Q: What chemical problem does this site pose?

A: The target, a lipocalin/cytosolic fatty-acid binding domain-containing protein from Cucujiformia, presents a largely greasy surface of methionines and aromatic rings, interrupted by arginines and exposed backbone. The binder, a nanobody, must cover the nonpolar parts without stranding polar groups. Every structure and binding effect here comes from computation rather than experiment.

Q: The target sequence is: MVLIEGKYAHQKSENLDEYFKANGVPYIPRKMMCSTNPTVEISKSGDKWTITTTTMFRTVAYTFKLGEGYEEHMPGTVLKSTTTLEGDKLITVCVAPNGSETVRTYSFSDEGMILTYKHKESQQEAIRHFKRL

The starting nanobody is: EVQLVESGGGLVQAGGFLRLSCELRGSTLSNKIIAWFRQAPGKEREFVAGMRWDGSSTEFVKGRFTISRDNAKSTVYLQMSSLKPEDTAIYFCARVEARKDSPFYLFRFYWGRGTQVTVSS

Predicted complex (target, then binder):
Amino acid sequence: MVLIEGKYAHQKSENLDEYFKANGVPYIPRKMMCSTNPTVEISKSGDKWTITTTTMFRTVAYTFKLGEGYEEHMPGTVLKSTTTLEGDKLITVCVAPNGSETVRTYSFSDEGMILTYKHKESQQEAIRHFKRL
Amino acid sequence: EVQLVESGGGLVQAGGFLRLSCELRGSTLSNKIIAWFRQAPGKEREFVAGMRWDGSSTEFVKGRFTISRDNAKSTVYLQMSSLKPEDTAIYFCARVEARKDSPFYLFRFYWGRGTQVTVSS
């Protein structure tokens, strides 16, 4: 099994602007986020996982148990999220109150981690490539 | 009252260099994120570069524009190199405040008045 816990540094991305646009992110924040080079830290304590994403603008962390719903808080909305482990992948499904769905897939390998984003309604996808630190 | 004052704009030929300055009057750079944006006529204001209080930075126009700071002067700089006509715009500095519980789209901006950069071919 590939090691999942650790720190990952952003290398490159693909199609982020169109993905964020499909998700309704306003123009200025969208361009700011597309220019960031996040660090992702994944850790586990007992049966709880924590994924921490740090950019120059902010740090966001979520702690969860696999298969159990948790909330991702946004201004004006709360997403219901569930993360599962399937082989060497962590898969997070997020559902908004209006039923729209997005999926984040963290795929781990000896080379690092690939984070794939999919907005189900629009079928827009984006990718961030990370190396393990 | 904290004011952001841009300077260093002007007319320059393609391939040239400019250094823009953003001075915070009435405050220091401590605990602040300062960013450069630009707006060409008829276009939306776009992000150029940002600098955190701890020295971390990001640049949208990588390889040509570099952001830096001088804490003693409460000033953030945008070093612009290899300028192109498409870089022609009003350049604004802003203090950027990330709103809590918003990972990517709820920010408060405190804008300067802008400085014109014109790049002739």
């Amino acid at each position: 099994m590939v090691l999942i816990e650790g720190k990952y540094a952003h290398q490159k991305s693909e199609n982020l602007d169109e993905y964020f646009k499909a998700n309704g992110v306003p123009y200025i924040p969208r361009k700011m986020m597309c220019s960031t080079n996040p660090t992702v830290e994944i850790s586990k304590s007992g049966d709880k996982w924590t994924i921490t994403t740090t950019t120059m603008f902010r740090t966001v962390a979520y702690t969860f148990k696999l298969g159990e719903g948790y909330e991702e808080h946004m201004p004006g909305t709360v997403l219901k999220s569930t993360t599962t482990l399937e082989g060497d992948k962590l898969i997070t499904v997020c559902v908004a109150p209006n039923g729209s769905e997005t999926v984040r897939t963290y795929s781990f390998s000896d080379e690092g981690m690939i984070l794939t984003y999919k907005h189900k309604e629009s079928q827009q996808e984006a990718i961030r490539h990370f190396k393990r630190l | 009252e904290v004011q952001l004052v841009e300077s260093g704009g002007g007319l320059v030929q393609a391939g040239g260099f400019l250094r823009l300055s953003c001075e915070l009057r009435g405050s220091t750079l401590s605990n602040k994120i300062i960013a450069w944006f630009r707006q060409a006529p008829g276009k939306e204001r776009e992000f150029v570069a940002g600098m955190r209080w701890d020295g971390s930075s990001t640049e949208f126009v990588k390889g040509r524009f570099t952001i830096s700071r001088d804490n003693a002067k409460s000033t953030v700089y945008l070093q612009m190199s290899s300028l192109k006509p498409e870089d022609t715009a009003i350049y604004f500095c802003a203090r950027v405040e990330a709103r809590k519980d918003s990972p990517f789209y709820l920010f408060r901006f405190y804008w300067g008045r802008g400085t014109q950069v014109t790049v002739s071919s």

With each chain numbered sequentially, what do the binder substitutions R52→K in CDR2 and F107→Y in CDR3 do?

A: Predicted affinity falls. In the parent sequence, R52 hydrogen-bonds to the backbone of target M56, and F107 lies against target P29, M32 and F57. A hydroxyl may suit that nonpolar patch poorly, but the variant cannot be placed reliably, so the cause is uncertain.

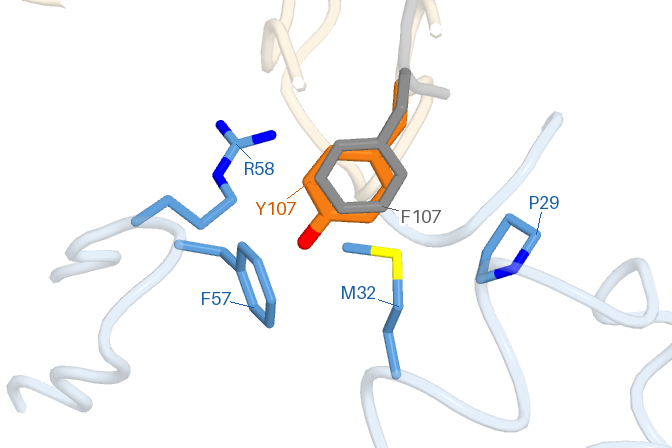
F107→Y near target P29, M32, F57 and R58, with the old side chain gray, the new one orange and the target blue. The close-ups each come from a single predicted structure, whose polar contacts are dashed; some don't hold up in repeat predictions, and the text doesn't count them.

Q: What about R52→Y with S102→V in CDR3?

A: This variant ranks far lower and has no dependable binding geometry. Binder S102 has no steady contact to lose, so a rigid ring replacing R52 beside target M56 is the likelier cause.

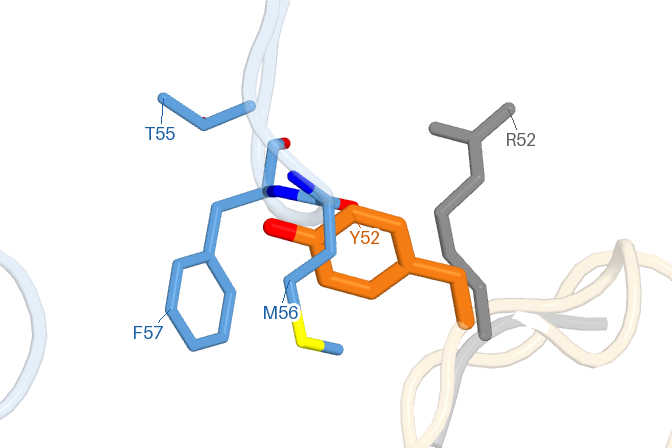
R52→Y, overlaid on the parent's pose, near target T55, M56 and F57.

Q: And S56→M in CDR2, with S102→W and F107→M?

A: Predicted affinity is about unchanged, and the parent sequence stays. The methionine at binder position 56 meets target M56 more fully, while W102 only grazes target R58. M107 keeps the phenylalanine's partners and adds target M33, suggesting that a flexible nonpolar chain can serve there.

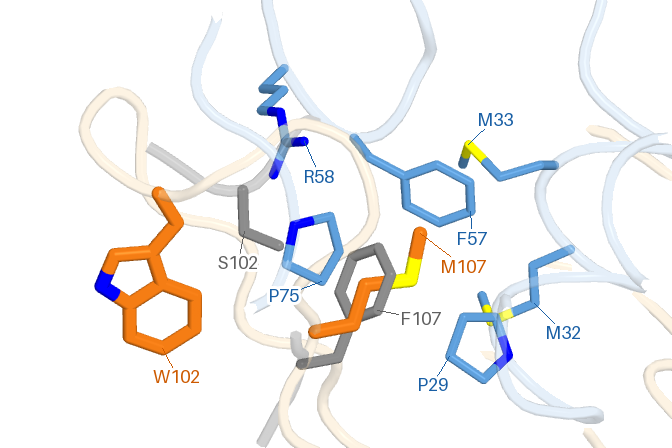
F107→M and S102→W near target P29, M32, M33, F57, R58 and P75.

Q: How does I33→T in CDR1 fare with P103→G and L106→D in CDR3?

A: Predicted affinity rises, and this becomes the parent sequence. T33 keeps the contact with target F57. Where proline only brushed target M33, G103 hydrogen-bonds through its backbone to target R58 and H73. D106 stays beside target P75 and adds a backbone bond to R58, while binder Y105 gains target V25, M74 and P75. Glycine's flexibility and free NH may let the loop settle, though no substitution is isolated.

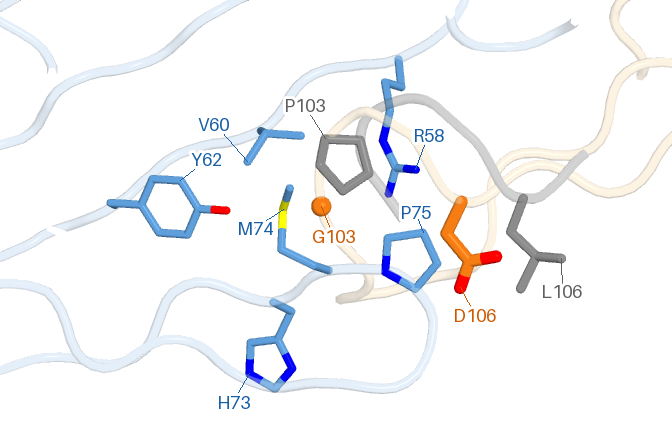
P103→G and L106→D near target R58, V60, Y62, H73, M74 and P75.

Q: What comes of S56→A with Y105→F?

A: Predicted affinity is much higher, so both are carried forward. Binder A56 only skims target M56. F105 occupies the same pocket as the tyrosine, among target F20, V25, M33, M74 and P75. The contacts hardly explain the gain, but removing a hydroxyl from such oily surroundings plausibly avoids the cost of stripping its water.

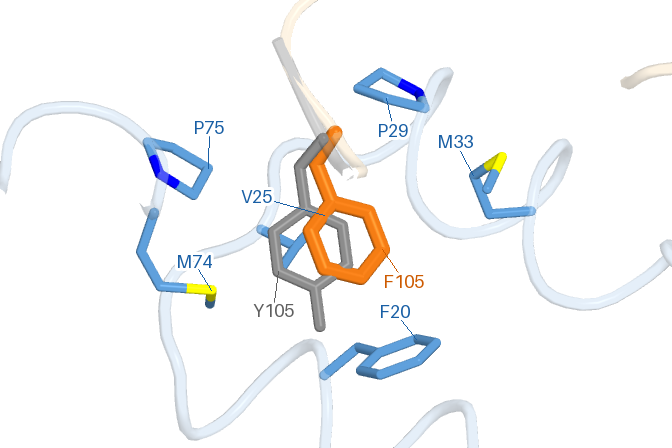
Y105→F among target F20, V25, P29, M33, M74 and P75.

Q: What happens with A98→I and S102→N, both in CDR3?

A: The variant ranks far below the parent sequence. I98 reaches target F57 as well as R58, but the binder shifts. N102 loses serine's hydrogen bond to target R58, and the backbone bonds from binder R99 and G103 to that arginine also go. Extra bulk may crowd the loop.

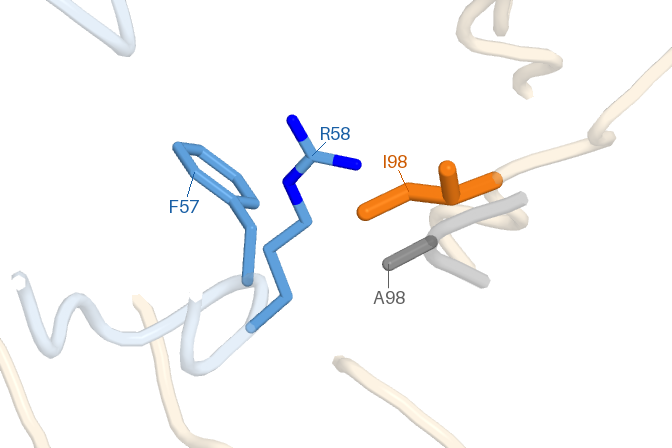
A98→I beside target F57 and R58.

Q: How about G50→S in CDR2 with F105→W?

A: These are expected to reduce affinity. S50 adds contact with target M56 and F57. W105 picks up target P26 and P29 but leaves F20 and M74, as though too large to sit deeply. Binder S102 and D106 also lose their bonds to target R58.

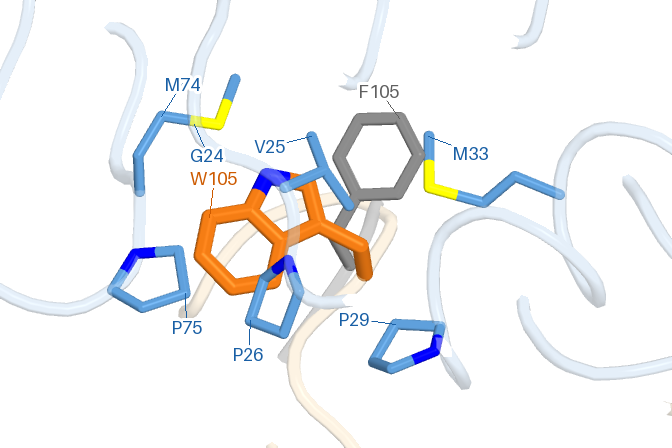
F105→W near target V25, P26, P29, M33, M74 and P75.

Q: And S57→A in CDR2 with F109→L in CDR3?

A: Predicted affinity is lower. Binder position 57 is marginal to target M56 either way. F109 spans target I28 and M32, whereas leucine reaches only I28, so reduced coverage of that helix is the likely cost.

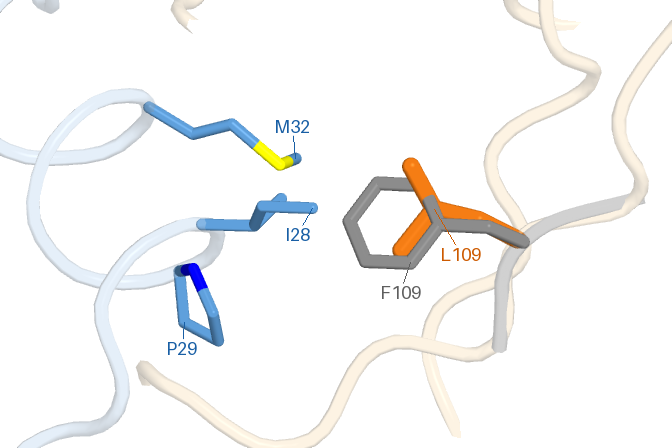
F109→L beside target I28, P29 and M32.

Q: What do R52→A, S57→V and F105→Y do together?

A: Predicted affinity falls sharply. Binder A52 still touches target M56 and V57 remains peripheral, but binder T58 loses its bond to the backbone of target S35. Y105 keeps the same neighbors while returning a hydroxyl to the nonpolar pocket, a plausible contributor.

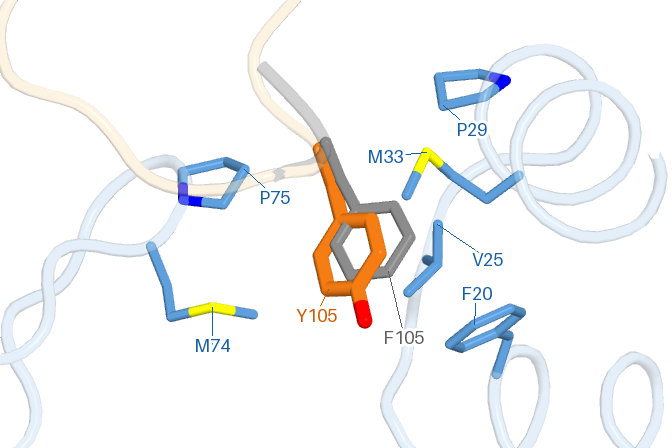
F105→Y among target F20, V25, P29, M33, M74 and P75.

Q: What about R52→N with R99→I in CDR3?

A: This pair ranks higher and becomes the parent sequence. In the preceding parent, R52 merely rests against target M56, whereas the short amide of N52 also hydrogen-bonds to its backbone. Binder position 99 bonds to target R58 through the main chain, which isoleucine preserves. Shedding positive charge near that arginine may help too.

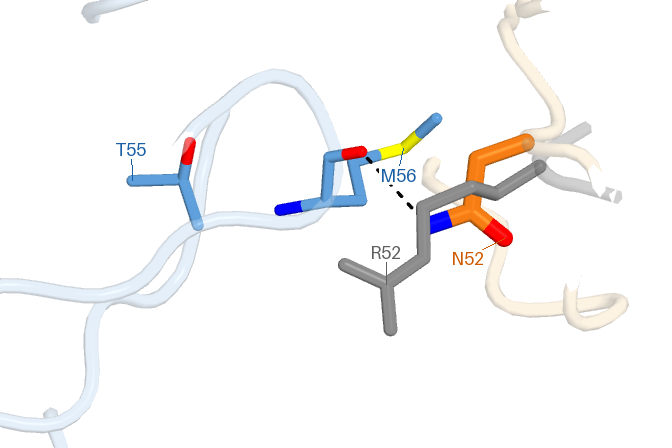
R52→N beside target T55 and M56.

Q: How do N52→I and A98→D fare?

A: Predicted affinity is far lower. I52 touches target M56 but cannot replace the amide's hydrogen bond. D98 forms a salt bridge with target R58, yet binder I99 and S102 lose their backbone bonds to it. The charge pair apparently fails to offset these losses.

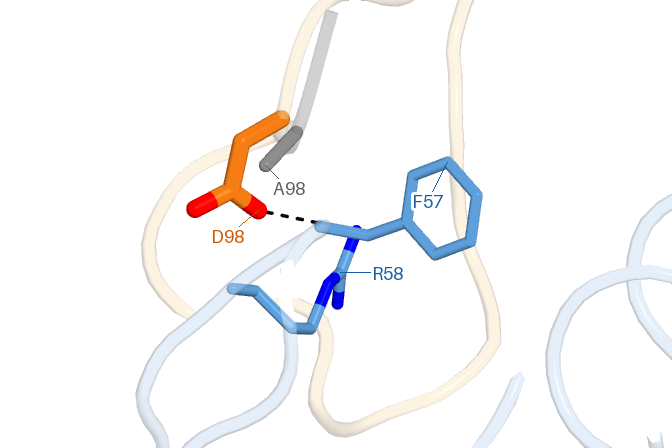
A98→D beside target F57 and R58.

Q: And F105→Y with D106→Y?

A: The variant ranks much lower, with no trustworthy model of the complex. In the parent sequence, F105 fills the nonpolar pocket and the backbone of D106 bonds to target R58. An added hydroxyl and a bulky neighboring ring could disturb both.

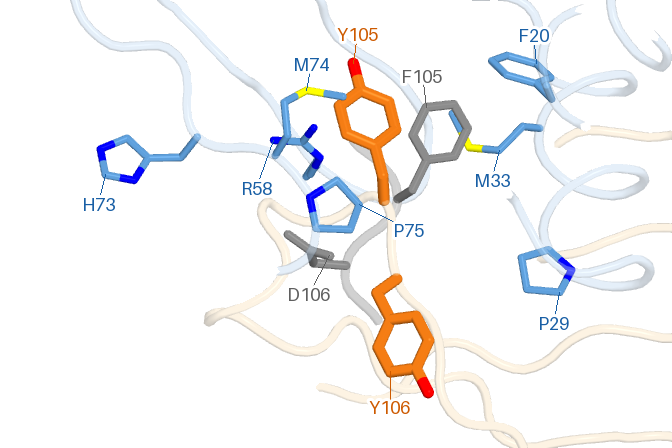
F105→Y and D106→Y near target F20, P29, M33, R58, H73, M74 and P75.

Q: What results from G50→S with S102→N?

A: They are expected to reduce affinity greatly. S50 loses glycine's faint contact with target M56. N102 only brushes target R58, H73 and P75, giving up serine's backbone bond to R58. Both asparagine variants lose a bond here, although the earlier tryptophan shows that size alone need not be costly.

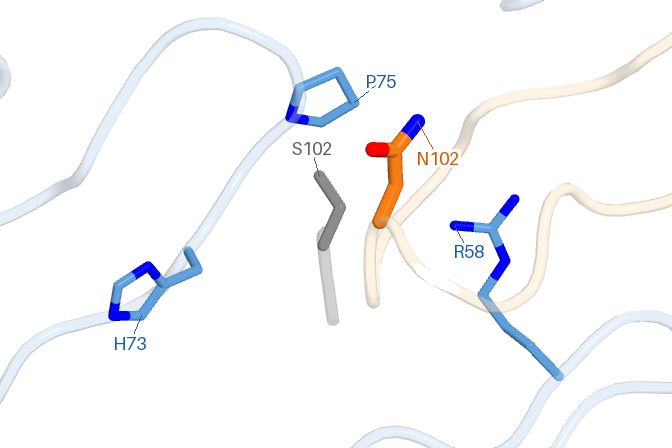
S102→N near target R58, H73 and P75.

Q: What about F105→L with F109→Q?

A: Predicted affinity falls steeply, and the binder moves. L105 retains only target V25 and M74. Q109 hydrogen-bonds to the backbone of target Y27 and I28 but abandons P29 and M32. The new polar contacts seem a poor exchange for two rings.

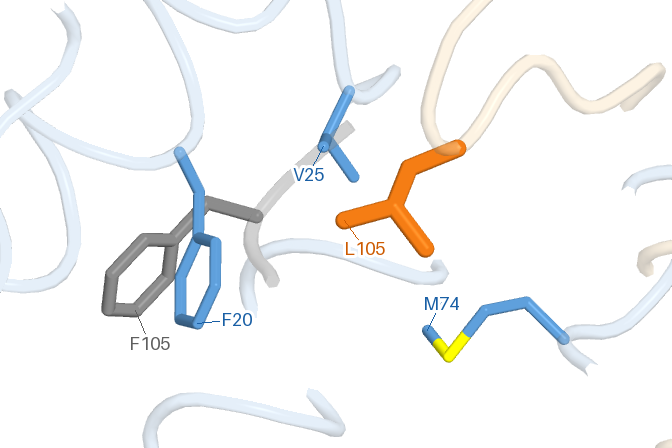
F105→L, with the old binder overlaid on the new pose, near target F20, V25 and M74.

Q: And F105→L with T33→S?

A: This ranks far lower. Binder S33 still touches target F57, while L105 loses target P29, R30 and M74. The two leucine variants together suggest that it underfills the pocket, though neither tests it alone.

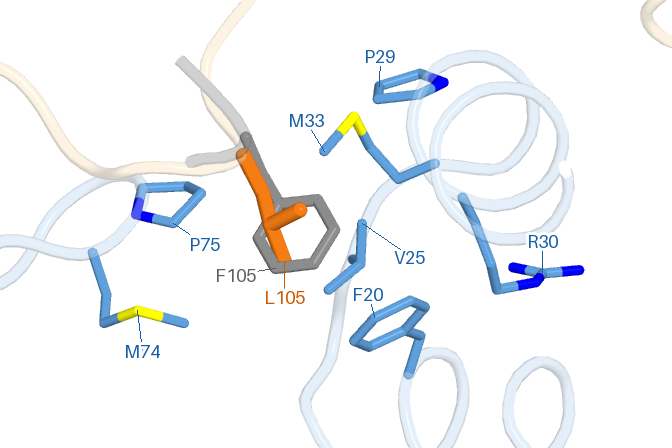
F105→L among target F20, V25, P29, R30, M33, M74 and P75.

Q: What do G50→N, A98→L and D106→A do?

A: Predicted affinity is much lower, and the binding arrangement is unresolved. In the parent sequence, G50 lies near target M56, while A98 and D106 adjoin target R58. Crowding at the small positions or loss of a negative charge could be responsible.

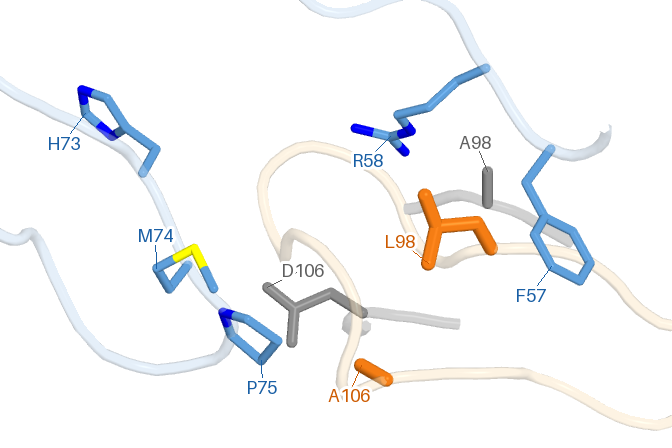
A98→L and D106→A near target F57, R58, H73, M74 and P75.

Q: How does A56→M fare with V96→S in CDR3?

A: It ranks far below the parent sequence, without a reliable placement. Binder A56 is at the fringe of target M56, and methionine there was tolerated in an earlier combination. That casts suspicion on replacing V96, a nonpolar partner of target M32, with polar serine.

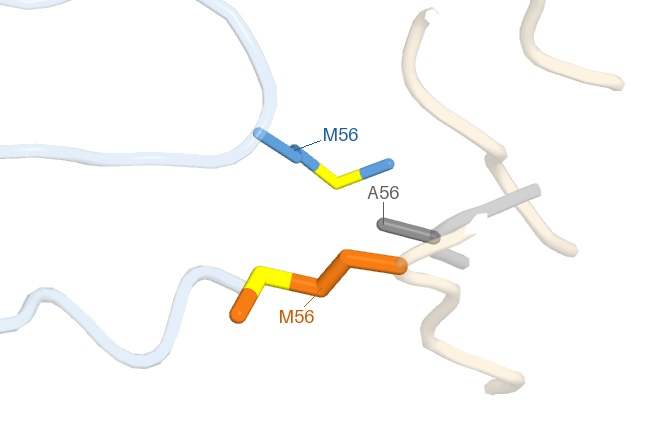
A56→M beside target M56.

Q: Which design ranks highest overall?

A: The one carrying I33→T, R52→N, S56→A, R99→I, P103→G, Y105→F and L106→D. Its predicted affinity is far above that of the start, and its interface is modelled with confidence.

Its sequence is: EVQLVESGGGLVQAGGFLRLSCELRGSTLSNKTIAWFRQAPGKEREFVAGMNWDGASTEFVKGRFTISRDNAKSTVYLQMSSLKPEDTAIYFCARVEAIKDSGFFDFRFYWGRGTQVTVSS

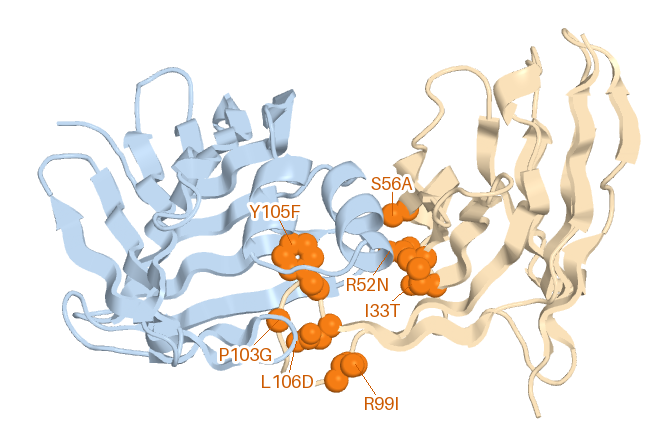
The final complex, with the target pale blue, the binder pale orange and the changed side chains as orange spheres.

Q: What does this target want from a binder?

A: The predictions favor nonpolar coverage combined with backbone hydrogen bonds, although substitutions came in groups, so individual preferences are inferred. Binder position 105 does best with phenylalanine in the pocket around target F20, V25, M33, M74 and P75. Binder F109, V96 and a nonpolar residue at 107 cover target M32 and its surroundings, supported by framework F37, F47 and W111 along the same helix.

Target R58 is best met by the CDR3 backbone at 99, 102, 103 and 106, with small A98, S102 and G103 and acidic D106. Binder N52 and T58 bond to the backbone of target M56 and S35, respectively.

The predictions disfavor tyrosine, tryptophan or leucine at binder position 105, a smaller or polar residue at 109, and anything larger at 50 or 98. They also argue against gaining a salt bridge or extra nonpolar contact at the expense of the backbone bonds to target R58.